The target is a thioredoxin domain-containing protein from Cnidaria.

Target sequence: MAFRLISHHRTMFSPMITAARRMLTIDITSPQEFDEKVLKSEVPVIIDFHATWCGPCKQMDPTLKSVIQNYEGKINLVKVDVDELQDLAMEYDVMSIPYLVGLNKGKIVQTAVGAKPQDQIIQFVDDVLAASQS

Starting binder: VFEERAFRLLRERFGVSEREAREIVRRVRRLAREFRGLSRETRYRRLRYAIGAALLEVLPRRGGESIRDYRRRIREIAEELLEIIFQ

Structure prediction before any mutation:
């Protein structure tokens, strides 16, 4: 609960924060998990709406995960399979995949359509963080 | 049959340009042959995403059109095209 208060000035002192960072990829499998990991998140969240048959989704996935890891828990990545959680995909008006939704405190602050290269993923993450500060 | 109905829908109901309508019809005809081993419900759902992607690539947001209105227009077009496919 206090990780946000101490992270930057004291980044060198706590190996236990490394264990918290092991939430590298969170595949959401139920609406309850979505509520807990996305809607109740204390940090901004990026949702990656995808499916197992989506080639561009698979191609983007390693880059997306690698980029998010560099933010060291300041923003979380979750993945939602649109075939498994169809009502959730409908709620977020997912019309094509991959589809990225940046949320802060349960509110959409940014979206991105289609697969993106690394520099555009970084820009998207930075835009989500910037929009989350107001 | 699909091609003619889809073209008329795009041109007459949605005001899509001739070039854009022909491109959409070509892409959607190809997509309509996809996912044939699947249940009707699953094929419908997957085609909806694939058609949505094609429409977003071909049809730009119009000047003065909000993102909400643009997305609504794209969704409506996709649903009408699916209705023709699944007649």
């Amino acid at each position: 609960m206090a990780f946000r208060l101490i992270s930057h000035h004291r980044t060198m002192f706590s190996p236990m924060i490394t264990a918290a960072r092991r939430m590298l990829t969170i595949d959401i499998t139920s609406p309850q998990e979505f509520d807990e990991k996305v809607l109740k998140s204390e940090v901004p969240v990026i949702i990656d709406f995808h499916a197992t048959w989506c080639g561009p989704c698979k191609q983007m996935d390693p880059t997306l995960k690698s980029v998010i890891q560099n933010y060291e828990g300041k923003i979380n990545l979750v993945k939602v399979d649109v075939d498994e959680l169809q009502d959730l995909a409908m709620e977020y008006d997912v019309m094509s995949i991959p589809y990225l939704v940046g949320l802060n405190k349960g509110k959409i602050v940014q979206t991105a359509v289609g697969a993106k290269p690394q520099d555009q993923i970084i820009q998207f993450v930075d835009d989500v963080l910037a929009a989350s500060q107001s | 049959v699909f091609e003619e109905r889809a073209f008329r829908l795009l041109r007459e109901r949605f005001g899509v340009s001739e070039r854009e309508a022909r491109e959409i019809v070509r892409r959607v005809r190809r997509l309509a042959r996809e996912f044939r081993g699947l249940s009707r419900e699953t094929r419908y759902r997957r085609l909806r995403y694939a058609i949505g992607a094609a429409l977003l690539e071909v049809l730009p947001r119009r000047g003065g059109e909000s993102i909400r209105d643009y997305r609504r227009r794209i969704r409506e077009i996709a649903e009408e095209l699916l209705e023709i496919i699944f007649q």

Every structure described here, and every gain, loss or tie, is a computational estimate rather than a measurement.

With R46K and R71K, the binder is predicted to bind far worse. In the baseline, the binder's Arg46 rests on the target's Trp53 and forms a salt bridge with Asp83. Its Arg71 pairs with the target's Asp93, hydrogen-bonds to that residue's backbone and to Tyr99, and packs against Met95 and Tyr99. The mutant has no reliable pose. Lysine keeps the charge, so arginine's broad, flat tip may matter at one or both sites.

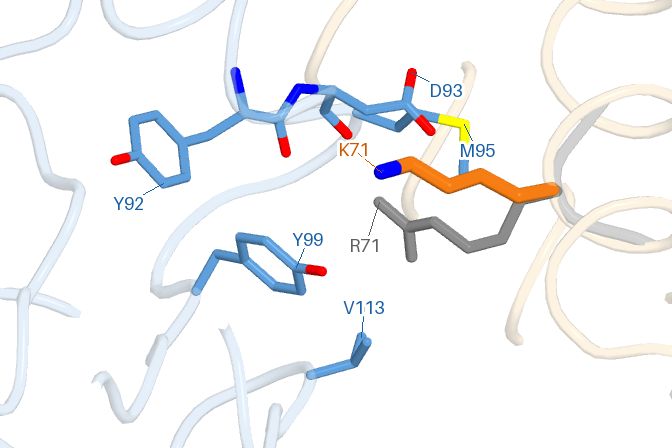
R71K, laid onto the baseline pose near the target's Asp93, Met95 and Tyr99, with the old side chain gray, the new one orange and target residues blue. Throughout, dashed lines are the polar contacts of just the one model drawn; the text follows the consensus of the predictions, so the two can differ.

With F35Y and R71Y, the binder's modelled hold loosens sharply. Its Phe35 lies against the target's Trp53, whereas Tyr35 finds no lasting contact. Tyr71 packs on the target's Met95, Tyr99 and Val113 but gives up the bonds to Asp93, and the binder's Arg45 slips off the target's Gln86.

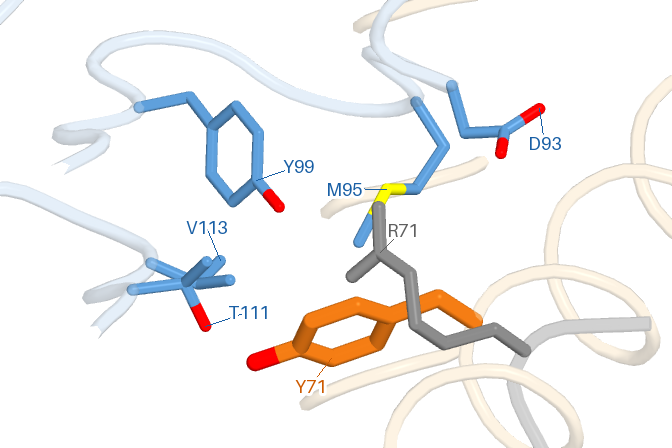
R71Y beside the target's Asp93, Met95, Tyr99 and Val113.

A53G with R75F is a predicted impairment, and a large one. The binder's position 53 only grazes the target either way. Phe75 keeps Arg75's packing on the target's Met95 but cannot make its salt bridge to Asp93, and the binder's Ile74 loses Met95 too. The missing charge is a plausible culprit.

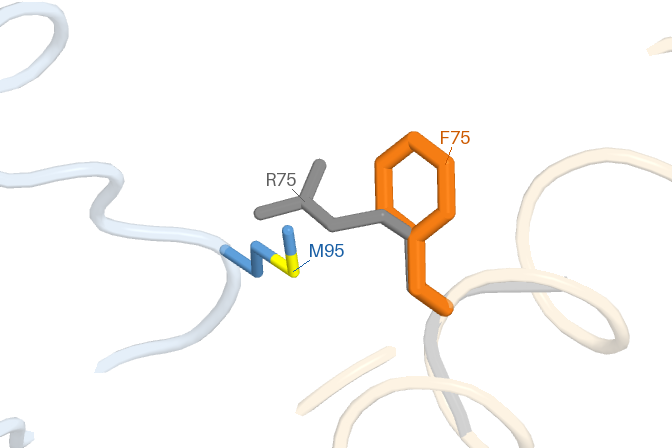
R75F by the target's Met95, with the old binder laid onto the new pose.

R46T and R48Y are expected to lower affinity steeply. The binder's Arg48 only brushes the target's Val94 and Met95, so Arg46 has more to lose: threonine is short and uncharged, a poor substitute against the target's Trp53 and Asp83. With no dependable pose, this remains an inference.

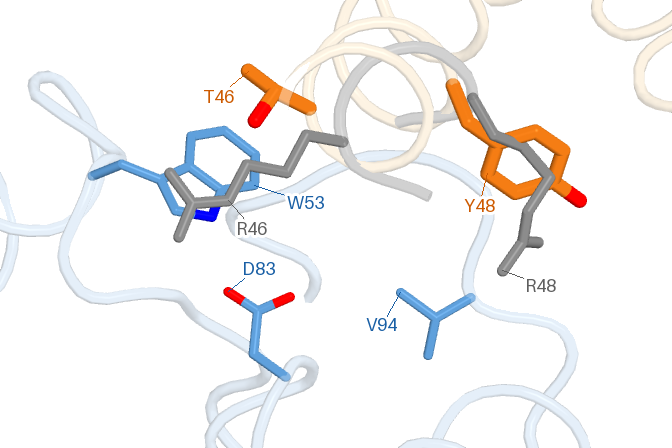
R46T and R48Y with the target's Trp53, Asp83 and Val94.

With R46I and Y49M, the binder is predicted to bind far less avidly. Its Tyr49 normally nestles among the target's Trp53, Val82, Val94, Met95 and Ser96. Flexible methionine may fill that space poorly, and isoleucine cannot pair with the target's Asp83. Again the model cannot place the binder with confidence.

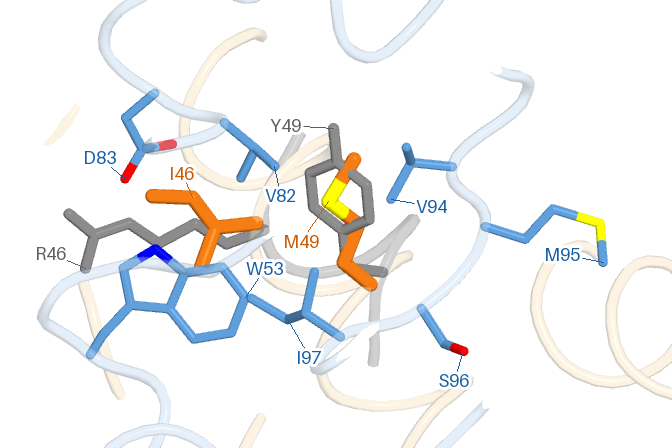
Y49M and R46I among the target's Trp53, Val82, Asp83 and Val94 to Ile97.

Carrying R46Y and R71D, the binder is expected to bind much worse. No convincing pose emerges, but both swaps remove a positive charge facing a target aspartate. The binder's new Asp71 would also bring a negative charge toward the target's Asp93, inviting repulsion.

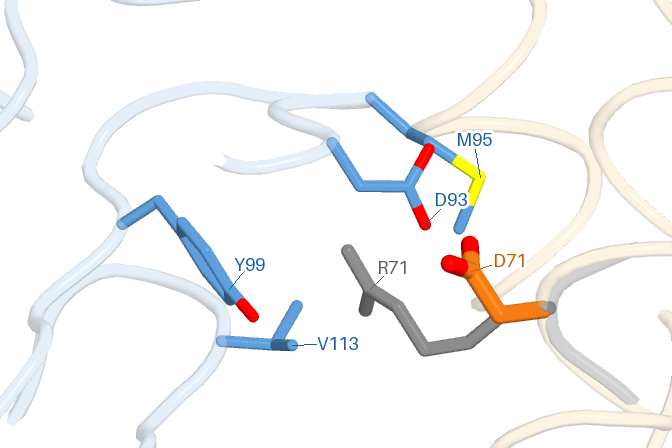
R71D, laid onto the baseline pose near the target's Asp93, Met95 and Tyr99.

R46H and L56E greatly weaken the predicted grip. The binder's His46 packs on and hydrogen-bonds to the target's Trp53 but has no bridge to Asp83. Glu56 trades Leu56's greasy contact with the target's Met95 for a hydrogen bond to Ser96. The new bonds apparently fail to repay what is lost.

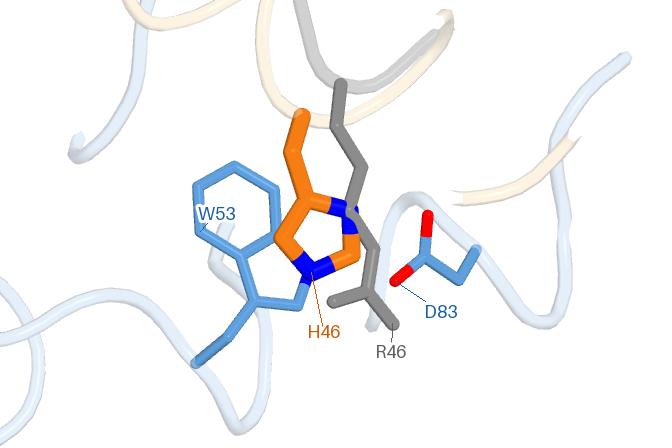
R46H beside the target's Trp53 and Asp83.

For R45K with R71M, the computed verdict is a major impairment. The binder's Arg45 forms a salt bridge with the target's Asp83 and leans on Gln86, while Lys45 scarcely reaches either. Met71 preserves the packing on the target's Met95 and Tyr99 without the polar bonds. As with Tyr71, packing alone seems insufficient, though the accompanying swap clouds both cases.

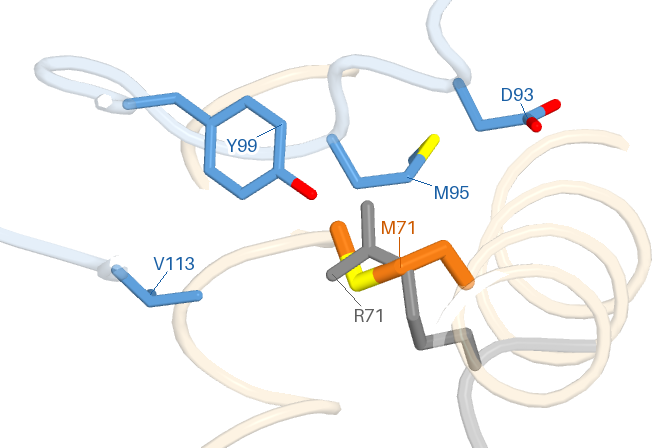
R71M with the target's Asp93, Met95, Tyr99 and Val113.

R45E and A53E in the binder are expected to cut affinity heavily. Glu45 reverses the charge facing the target's Asp83 and makes no persistent contact. Glu53 merely skims the target's Met95, Ser96 and Ile97, a stretch with no positive side chain to welcome it.

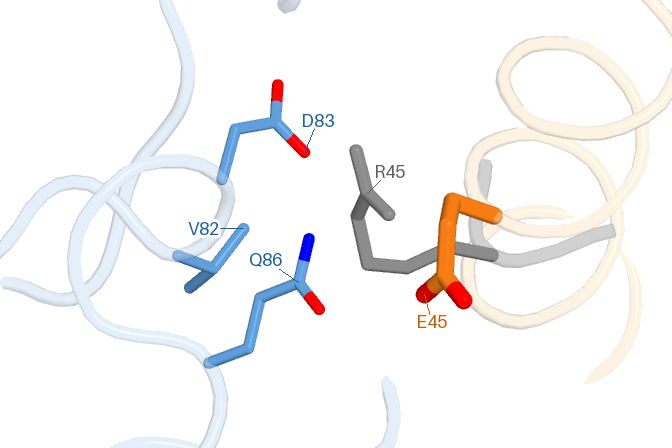
R45E near the target's Val82, Asp83 and Gln86.

With A53G and A78Q, the binder is predicted to bind more avidly. Its Gly53, like the alanine, just grazes the target's Met95 and Ser96. Gln78 reaches lightly to Met95, where Ala78 had no regular contact, while the binder's Arg71 stops packing on the target's Tyr99. These small shifts do not clearly explain the gain. Both swaps enter the baseline, and glycine's acceptability here points toward R75F as the trouble in the earlier pairing.

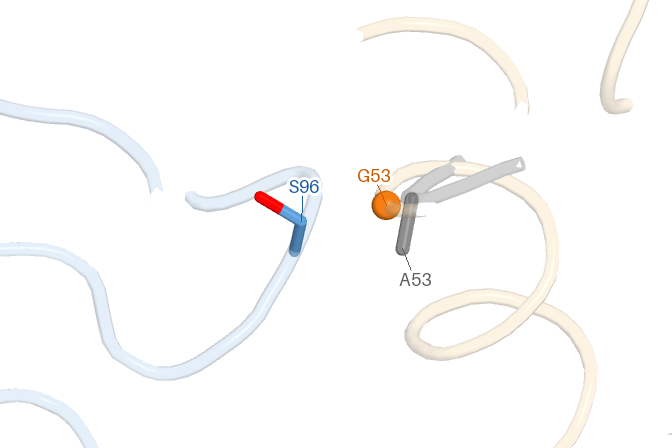
A53G next to the target's Ser96.

With R45N and L56I added, the binder is expected to bind worse. Asn45 forfeits the salt bridge to the target's Asp83 and only brushes Gln86. In this baseline the binder's Leu56 touches the target's Met95 and Val113, but isoleucine, branching closer to the backbone, keeps only Val113.

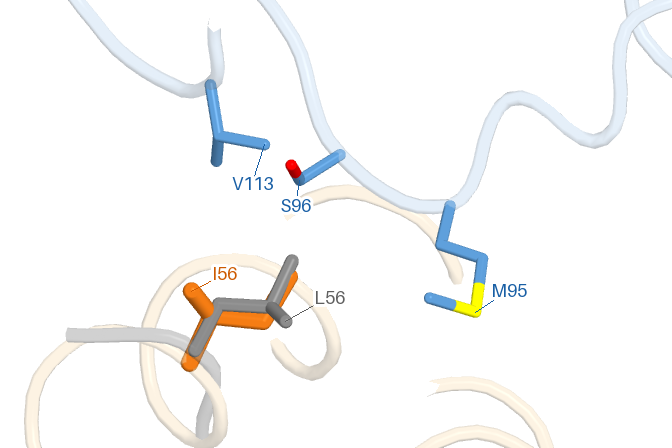
L56I with the target's Met95, Ser96 and Val113.

With R45F and R75K, the modelled hold slackens dramatically. The binder's Lys75 retains both the salt bridge to the target's Asp93 and the packing on Met95. Phe45 lies on the target's Gln86 but abandons Asp83. That makes position 45 the likelier cause, without clearing the lysine.

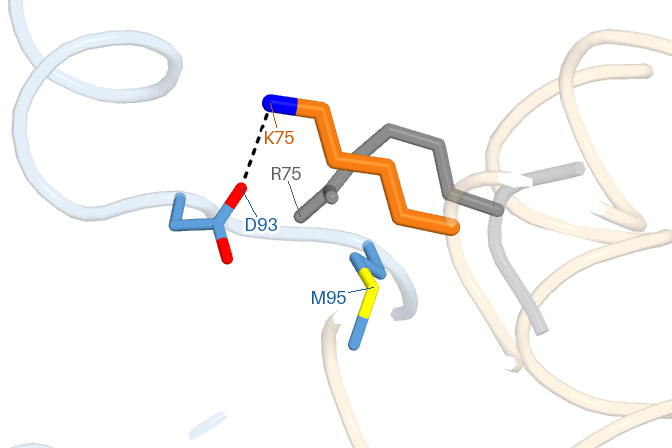
R75K beside the target's Asp93 and Met95.

Y49V with G53L is a computed setback, and a severe one. Valine is much smaller than the binder's Tyr49, whose contacts now extend to the target's Ile97. Leucine, one helical turn away, adds bulk where glycine sat close to the target's Met95 and Ser96. A cavity or crowding could be responsible, but there is no trustworthy pose to check.

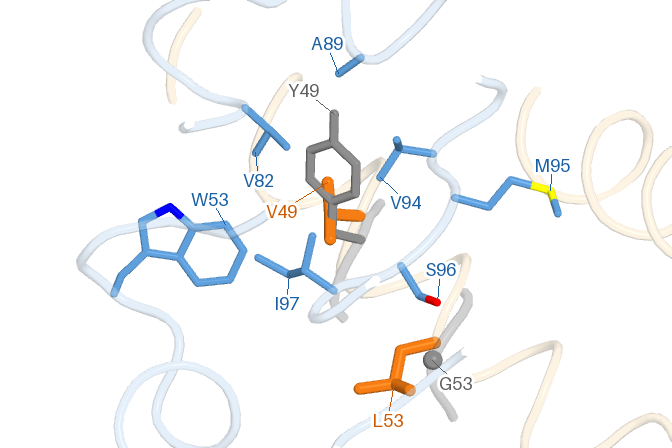
Y49V and G53L among the target's Trp53, Val82, Ala89 and Val94 to Ile97.

F35V and R75Y are expected to reduce affinity drastically. The binder's Val35 loses the target's Trp53, perhaps for lack of reach. Tyr75 drops the bridge to the target's Asp93 and hardly meets Met95. Both mutants with a ring at position 75 lose that bridge and fare badly.

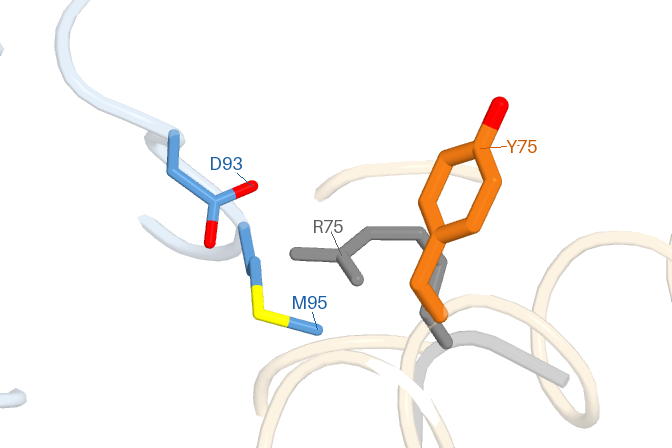
R75Y near the target's Asp93 and Met95.

With R29A and L56F, the binder is predicted to bind more tightly. Its position 29 has no stable target contact before or after. Phe56 keeps leucine's contacts with the target's Met95 and Val113 and adds Ser96, suggesting that a broad ring covers this largely nonpolar patch better. An indirect contribution from Ala29 remains possible, and both swaps join the baseline.

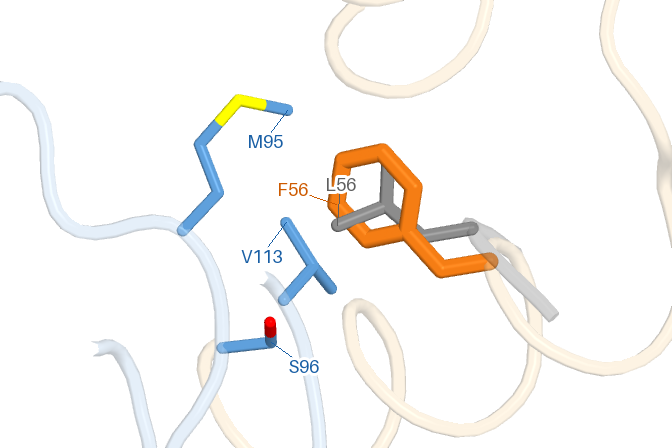
L56F against the target's Met95, Ser96 and Val113.

Given R45Y and Q78E, the binder is expected to bind far more weakly. Tyr45 hydrogen-bonds to the backbone of the target's Val82 and packs on Asp83 and Gln86, but the salt bridge is gone. In the current baseline, the binder's Gln78 hydrogen-bonds to the backbone of the target's Met95, and Glu78 loses that bond. Glutamine's amide can donate a hydrogen bond, which a charged glutamate cannot.

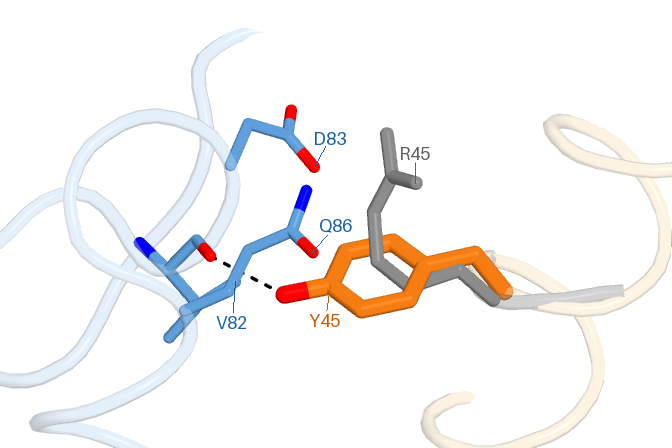
R45Y with the target's Val82, Asp83 and Gln86.

With E4R and E80R, the predicted hold is essentially unchanged. Neither binder position engages the target steadily, with either charge. Extra positive charge away from the interface seems to buy nothing, and the baseline stays as it is.

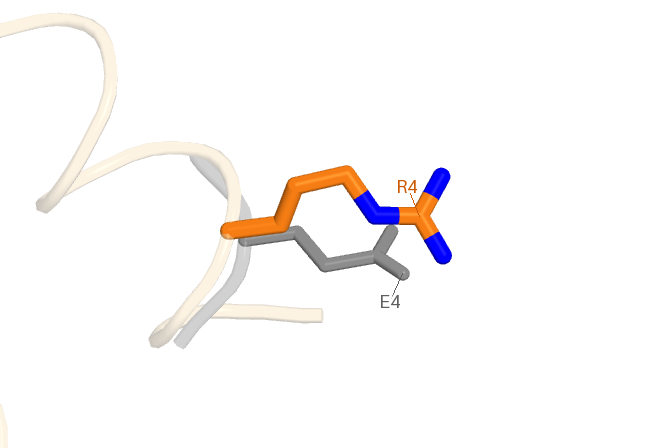
E4R on the binder, with no target residue near enough to draw.

The best design overall carries R29A, A53G, L56F and A78Q. It has a confidently modelled interface and is predicted to bind far better than the starting binder.

Final binder: VFEERAFRLLRERFGVSEREAREIVRRVARLAREFRGLSRETRYRRLRYAIGGALFEVLPRRGGESIRDYRRRIREIQEELLEIIFQ

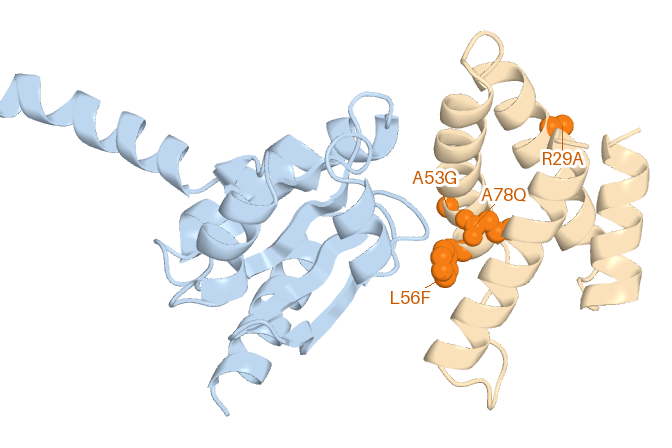
The final complex, with the target pale blue, the binder pale orange and side chains that differ from the start as orange spheres.

So what does this target want? Since the swaps all came in pairs, the lessons for single positions are inferences. The predictions favor arginines placed directly against its aspartates: the binder's Arg45 at the target's Asp83, and Arg71 and Arg75 at Asp93. They also favor keeping the binder's Arg46, although in the final model it packs on the target's Trp53 without its earlier salt bridge.

Alongside those charges, the predictions favor aromatic packing. The binder's Phe35 covers the target's Trp53, its Tyr49 sits among Trp53, Val82, Val94, Ser96 and Ile97, and its Phe56 spans Met95, Ser96 and Val113. The target's Met95 is a hub, also receiving packing from the binder's Arg71, Ile74 and Arg75 and a backbone hydrogen bond from Gln78. A small residue appears to suit binder position 53.

The predictions disfavor replacing those interface arginines, even with lysine, or trading away the rings at binder positions 35 and 49. They also argue against acidic side chains at binder positions 45, 53, 56, 71 and 78, which face a target surface that is mostly nonpolar or already negative.